# Changing a minibinder's interface with leucine-rich repeat neuronal protein 1

The target was the fibronectin type-III domain of human leucine-rich repeat neuronal protein 1: QVLKIYVKQTESHSILVSWKVNSNVMTSNLKWSSATMKIDNPHITYTARVPVDVHEYNLTHLQPSTDYEVCLTVSNIHQQTQKSCVNVTTKNA

The starting design was a 73-residue minibinder: SPPEDGYVTIDFEDLQRLKTLGDFVELMRKKMSPRDFRKFKAFLRRNPEIAAEWKTSAHAVLSSFFKFLERQQ

Backbone model:
Amino acid sequence: QVLKIYVKQTESHSILVSWKVNSNVMTSNLKWSSATMKIDNPHITYTARVPVDVHEYNLTHLQPSTDYEVCLTVSNIHQQTQKSCVNVTTKNA
Amino acid sequence: SPPEDGYVTIDFEDLQRLKTLGDFVELMRKKMSPRDFRKFKAFLRRNPEIAAEWKTSAHAVLSSFFKFLERQQ
């Protein structure tokens, strides 16, 4: 697997995710949809752009006690993509 | 692409830069359809306790708004 994302820390209003990439030729565009798009609220999409040399990201301003699906998609100049997702639930307030 | 009714897409970097409720409302003006934004302003005015959560839990504010819209029609 070229890309694997995992949850490093969970709080009530934030999720810290981290990932490993086995290829040096990848460029990253980080995009995720919250678990609420499929579970609680499909109307809201959160996105971020992450530079290729960053391997963790703190997702903030989140709702407590809420299921999220966090997905990272990375791509290279040859339009090859890899996607990895994790499910996580924010803590109670 | 222009904002669609019933949906909002938000960059985390934009949320991190906000300092006031007014900044949050201005961001929503840019990200929502004009129709949804007019309703959003009215929703915040009528629900100050929800509006107060904008910085800690923007997702909760937006989720409450879209649930309100679903109940309207």

The site comprised the target strand from Ile44 to Arg49, a neighbouring stretch from Tyr57 to Gln63, and nearby loops. The binder paired its first strand with that target strand and brought helices 1 and 5 alongside.

All structures and outcomes were computed by a prediction model, not measured. Each candidate was made from the best design so far, called the parent. Residues below belong to the binder unless marked as the target's.

## Thr9→Ser and Ile10→Glu

In the binder's strand, Thr9 rested on target Thr45, while Ile10 lay against target Tyr46 and made backbone hydrogen bonds to target Thr45 and Thr47. With Ser9 and Glu10, predicted binding suffered greatly. Glu10 kept these contacts, but Ser9 only grazed its partner. Placing a charge against an aromatic ring may have added to the cost of looser packing.

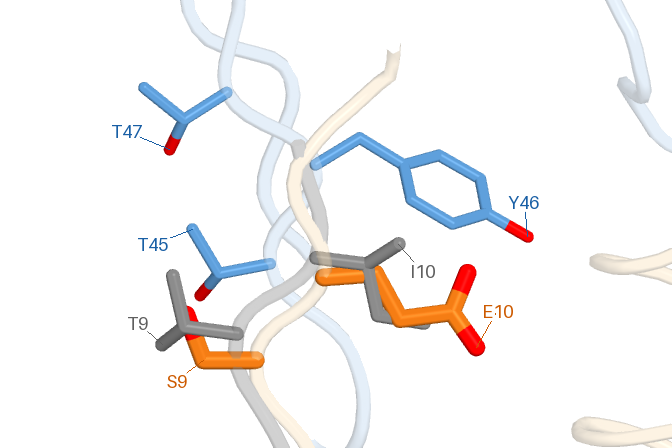
Ile10→Glu and Thr9→Ser beside target Thr45, Tyr46 and Thr47, with old side chains gray, new ones orange and target residues blue. Throughout, dashed lines are the polar contacts of just the one model drawn; some don't hold up in repeat predictions, and the text doesn't count them.

## Ser57→Lys and Ala58→Val

At the entrance to helix 5, Ser57 and Ala58 hydrogen-bonded to the backbone of target Leu62 and His61, respectively. Lys57 with Val58 was predicted to reduce affinity relative to the parent. Neither new residue held a steady contact, and Phe12 lost some packing, suggesting that this turn had little room for larger side chains.

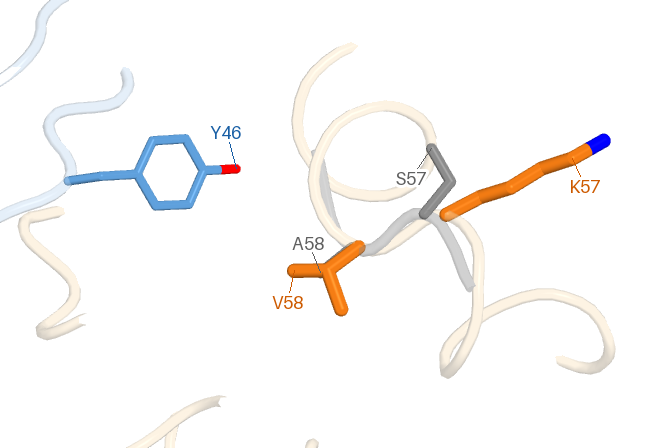
Ser57→Lys and Ala58→Val near target Tyr46, with the parent laid onto the new pose.

## Thr9→Trp, Phe12→Val and Ala58→Ser

Phe12, in helix 1, nestled among target Tyr46, Ala48, Tyr57, Leu59, Thr60 and Leu62; Thr9 and Ala58 met target Thr45 and His61. In the model, the Trp9, Val12 and Ser58 candidate engaged the target less strongly than the parent did. Trp9 reached target Thr47 and Ser58 bonded to target Tyr46, but Val12 fell short of the target's Tyr57 to Leu62 stretch, a loss that probably outweighed those gains.

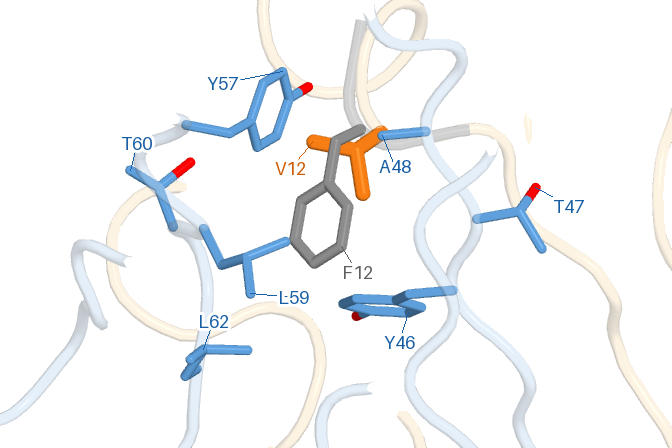
Phe12→Val among target Tyr46, Ala48, Tyr57, Leu59 and Thr60.

## Val8→His, Ile10→Leu and Ala58→Leu

Val8 and Ile10 paired with the target strand and covered its Ile44 and Tyr46, while Ala58 bonded to target His61. When His8, Leu10 and Leu58 were introduced, predicted binding weakened sharply. The binder could not be placed reliably, so contacts offered no explanation. Losing β-branched residues, which favor strands, was one possible cause.

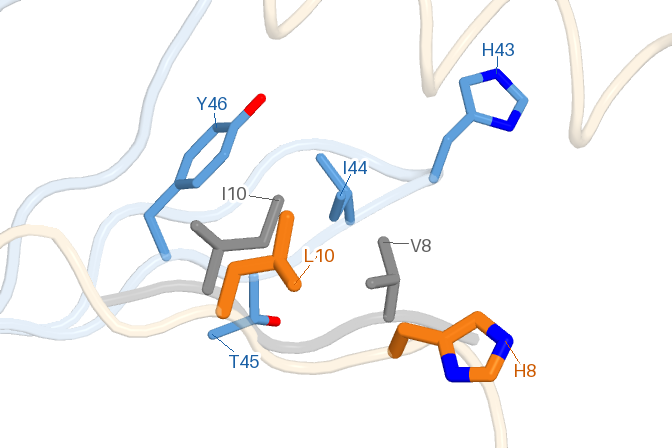
Ile10→Leu and Val8→His with target His43 to Tyr46.

## Gly6→Asn and Phe12→Tyr

The loop residue Gly6 bonded through its backbone to target His43, and Phe12 filled the pocket beside target Leu59. With Asn6 and Tyr12, computed binding suffered. Asn6 kept the bond. Tyr12 gained one to the backbone of target Thr60 but lost touch with target Tyr57 and Leu62, so its hydroxyl may have displaced the ring.

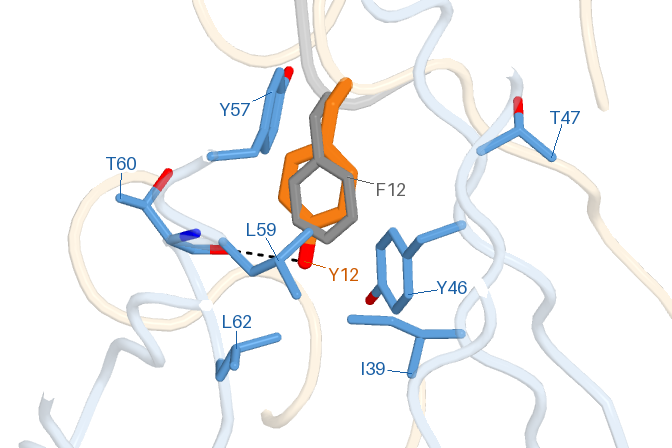
Phe12→Tyr near target Tyr46, Tyr57, Thr60 and Leu62.

## Thr9→Tyr, Asp11→Asn and Leu15→His

Thr9 touched target Thr45, Asp11 hydrogen-bonded to target Thr47, and Leu15, in helix 1, leaned on target Tyr46 and His61. Tyr9, Asn11 and His15 together were predicted to reduce affinity greatly. Tyr9 and His15 still packed against the target, but Asn11 lost the hydrogen bond. That loss or the added polarity at position 15 could have been responsible.

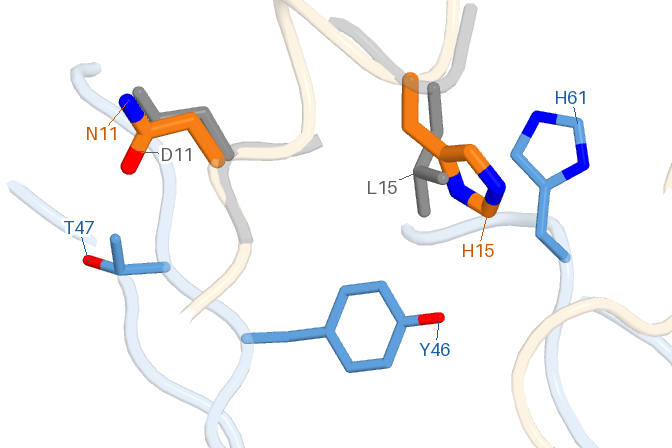
Leu15→His and Asp11→Asn beside target Tyr46, Thr47 and His61.

## Asp11→Tyr, Leu15→Lys and Phe66→Asn

Phe66, in helix 5, covered target His43 and Ile44, while Asp11 and Leu15 met target Thr47 and Tyr46. As modelled, the Tyr11, Lys15 and Asn66 candidate engaged the target far less strongly than the parent did. No dependable arrangement emerged, perhaps because polar groups had replaced hydrophobic ones in both helices.

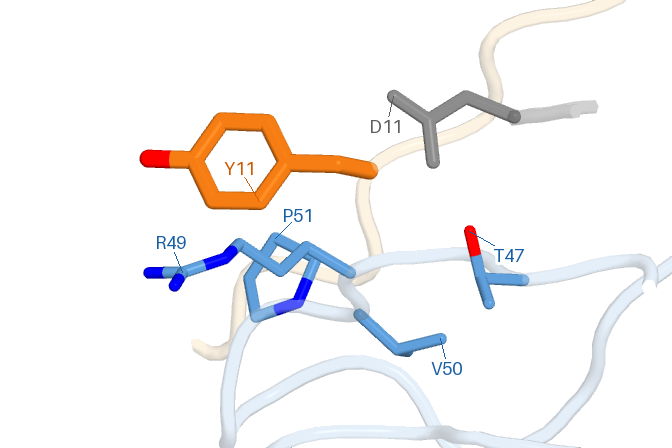
Asp11→Tyr, laid onto the parent's pose, near target Thr47, Arg49, Val50 and Pro51.

## Ile10→Val, Thr56→Glu and Ser63→Asn

Ile10 lay on target Tyr46, Thr56 in helix 4 touched and bonded to target His13, and Ser63 in helix 5 bonded to target Asn41. When Val10, Glu56 and Asn63 were introduced, predicted binding improved, and this candidate became the parent. Val10 preserved the strand pairing and packing, Glu56 kept only its packing, and Asn63 bonded to target Gln63. A smaller β-branched residue may have fitted the strand better, although no change was tested alone.

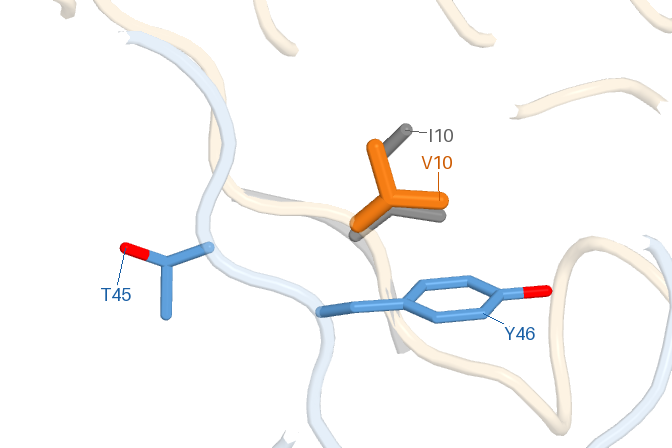
Ile10→Val beside target Thr45 and Tyr46.

## Glu56→Ala and Asn63→Asp

Glu56 rested on target His13, and Asn63 bonded to target Gln63. With Ala56 and Asp63, predicted binding was essentially unaffected, and the parent was retained. The Ala56 backbone bonded to target His13, and Asp63 to target Asn41. These positions seemed able to trade one contact for another.

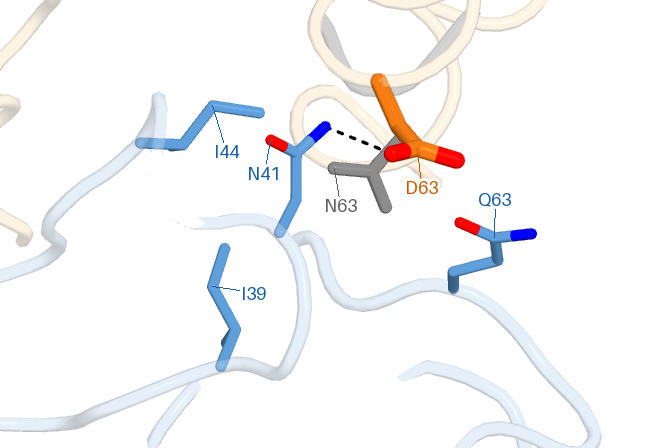
Asn63→Asp among target Ile39, Asn41, Ile44 and Gln63.

## Phe12→His and Asp14→Glu

Phe12 packed around target Leu59 and Thr60 with a ring that offered no polar group, while Asp14 had no steady target contact. His12 with Glu14 was predicted to enhance affinity, and this candidate became the parent. His12 retained much of the packing and hydrogen-bonded to target Tyr57 and to the side chain and backbone of target Thr60. Imidazole plausibly suited the pocket's hydroxyl groups, though Glu14, still out of contact, could have helped by stabilizing helix 1.

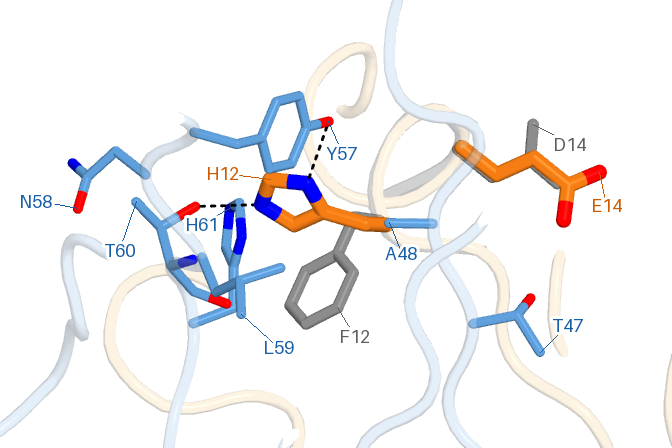
Phe12→His and Asp14→Glu near target Ala48, Tyr57, Leu59 and Thr60.

## Val8→Asn, His59→Ser and Phe66→Met

His59, in helix 5, sat among target Met37, Tyr46 and His61 to Gln63, bonding to target Tyr68. Val8 and Phe66 both touched target Ile44. In the prediction, the Asn8, Ser59 and Met66 candidate engaged the target far less strongly than the parent did. Its placement was too uncertain to assign contacts, but serine was probably too small to replace the histidine, and the other changes may have compounded the loss.

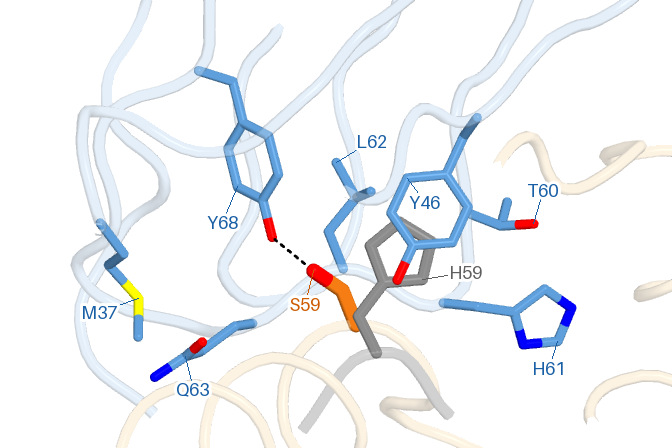
His59→Ser among target Met37, Tyr46, His61, Gln63 and Tyr68.

## Val10→Gln and Leu62→Ala

Val10 lay against target Tyr46, while the binder's Leu62, in helix 5, only brushed target Ile44 and Tyr46. When Gln10 and Ala62 were introduced, computed binding weakened greatly. Gln10 kept the strand pairing, but His59 lost its packing against target Tyr46, His61 and Leu62. A polar strand residue and a shortened helix residue may together have unsettled helix 5.

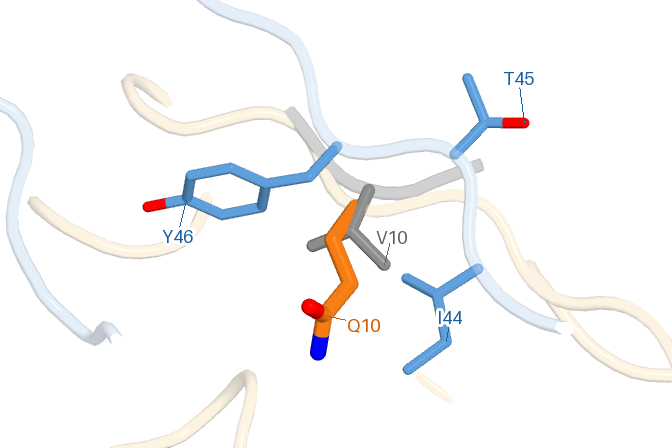
Val10→Gln beside target Ile44, Thr45 and Tyr46.

## Glu13→Trp and Ser57→Asp

Glu13, in helix 1, bonded to target Tyr57 and the backbone of target Arg49; Ser57 bonded to the backbone of target Leu62. With Trp13 and Asp57, predicted binding suffered severely. The model found no trustworthy complex. Tryptophan presumably could not replace a carboxylate as a hydrogen-bond acceptor, nor aspartate a hydroxyl as a donor.

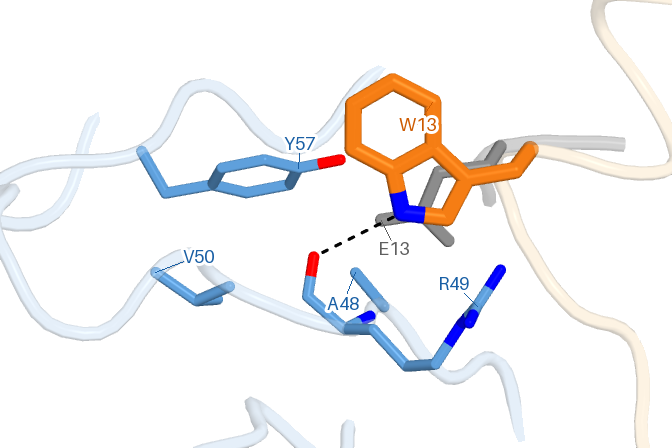
Glu13→Trp near target Ala48, Arg49, Val50 and Tyr57.

## Tyr7→Ser and His12→Gln

The loop residue Tyr7 touched target His43, and His12 bonded to target Tyr57 and Thr60. Ser7 with Gln12 was predicted roughly to preserve affinity, and the parent stayed. Ser7 still met target His43, while Gln12 kept the bonds to target Thr60 but not target Tyr57. This suggested that a ring was dispensable if target Thr60 was satisfied, although new bonds from Leu15, Gln16 and Trp54 may have compensated.

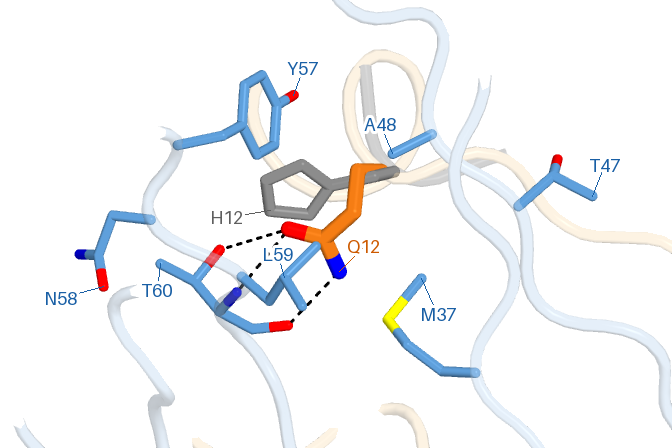
His12→Gln among target Ala48, Tyr57, Leu59 and Thr60.

## Tyr7→Thr, His12→Tyr and Leu62→Ile

Tyr7 met target His43, His12 bridged target Tyr57 and Thr60, and Leu62 grazed target Ile44. In the model, the Thr7, Tyr12 and Ile62 candidate engaged the target far less strongly than the parent did. Ile62 packed against target Ile44, but Thr7 scarcely reached the target. Tyr12 bonded to the backbone of target Thr60 without bonding to its hydroxyl, again hinting that tyrosine fitted poorly.

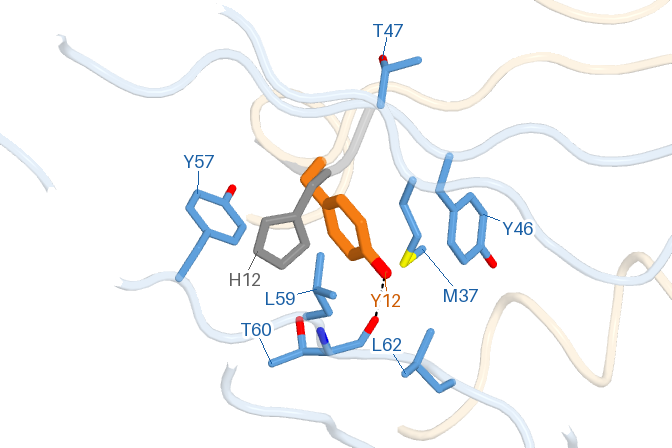
His12→Tyr near target Tyr46, Tyr57, Leu59 and Thr60.

## Val10→Thr and Glu56→Ser

Val10 and Glu56 rested on target Tyr46 and His13, respectively. When Thr10 and Ser56 were introduced, predicted binding weakened. Both made backbone hydrogen bonds but lost that packing. Because threonine resembles valine in shape, and position 56 had tolerated alanine, polarity at position 10 was the likelier cause.

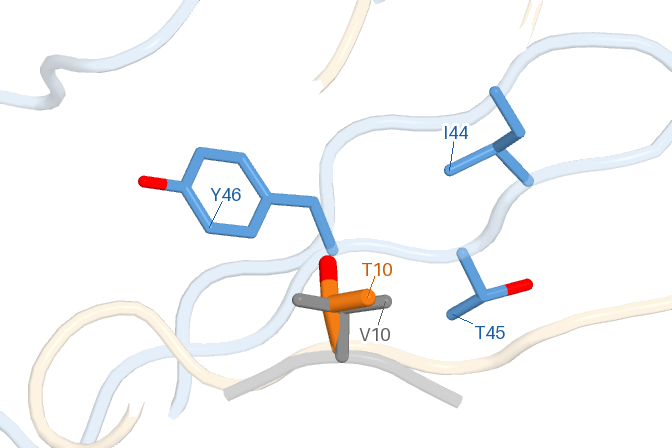
Val10→Thr beside target Ile44, Thr45 and Tyr46.

## Glu13→Thr, Leu15→Ser and Phe66→Gln

Glu13 bonded to target Arg49 and Tyr57, Leu15 touched target His61, and Phe66 covered target His43 and Ile44. With Thr13, Ser15 and Gln66, computed binding suffered greatly. No reliable placement remained, possibly because the candidate gave up both glutamate's reach and hydrophobic surface.

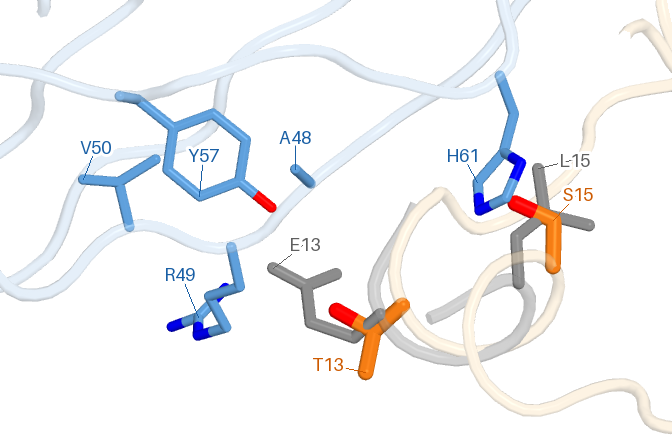
Glu13→Thr and Leu15→Ser near target Arg49, Tyr57 and His61.

## The final design

The best design carried Ile10→Val, Phe12→His, Asp14→Glu, Thr56→Glu and Ser63→Asn. Its interface was modelled with confidence, and it was predicted to bind far better than the starting design.

Its sequence was: SPPEDGYVTVDHEELQRLKTLGDFVELMRKKMSPRDFRKFKAFLRRNPEIAAEWKESAHAVLNSFFKFLERQQ

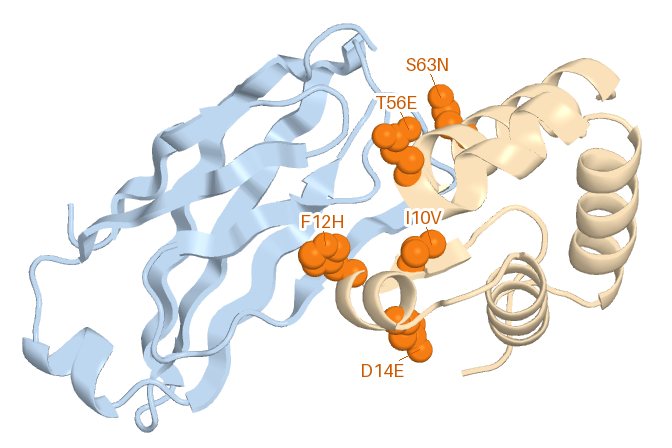
The final complex, with the target pale blue, the binder pale orange and side chains that differ from the start as orange spheres.

The predictions favored a binder strand that paired with target His43, Thr45 and Thr47, with nonpolar, β-branched residues at positions 8 and 10. At position 12 they favored histidine or glutamine, which packed in the pocket while bonding to both the backbone and hydroxyl of target Thr60. Positions 56 and 63 accepted several side chains.

The best design also retained acidic hydrogen-bond partners at 11 and 13, hydrophobic residues at 15 and 66, small residues at 57 and 58, and histidine at 59, although these were only ever changed in combination. The predictions argued against polar residues at 10, valine or tyrosine at 12, bulk at 57 and 58, and stripping hydrophobic side chains from the helices facing the target.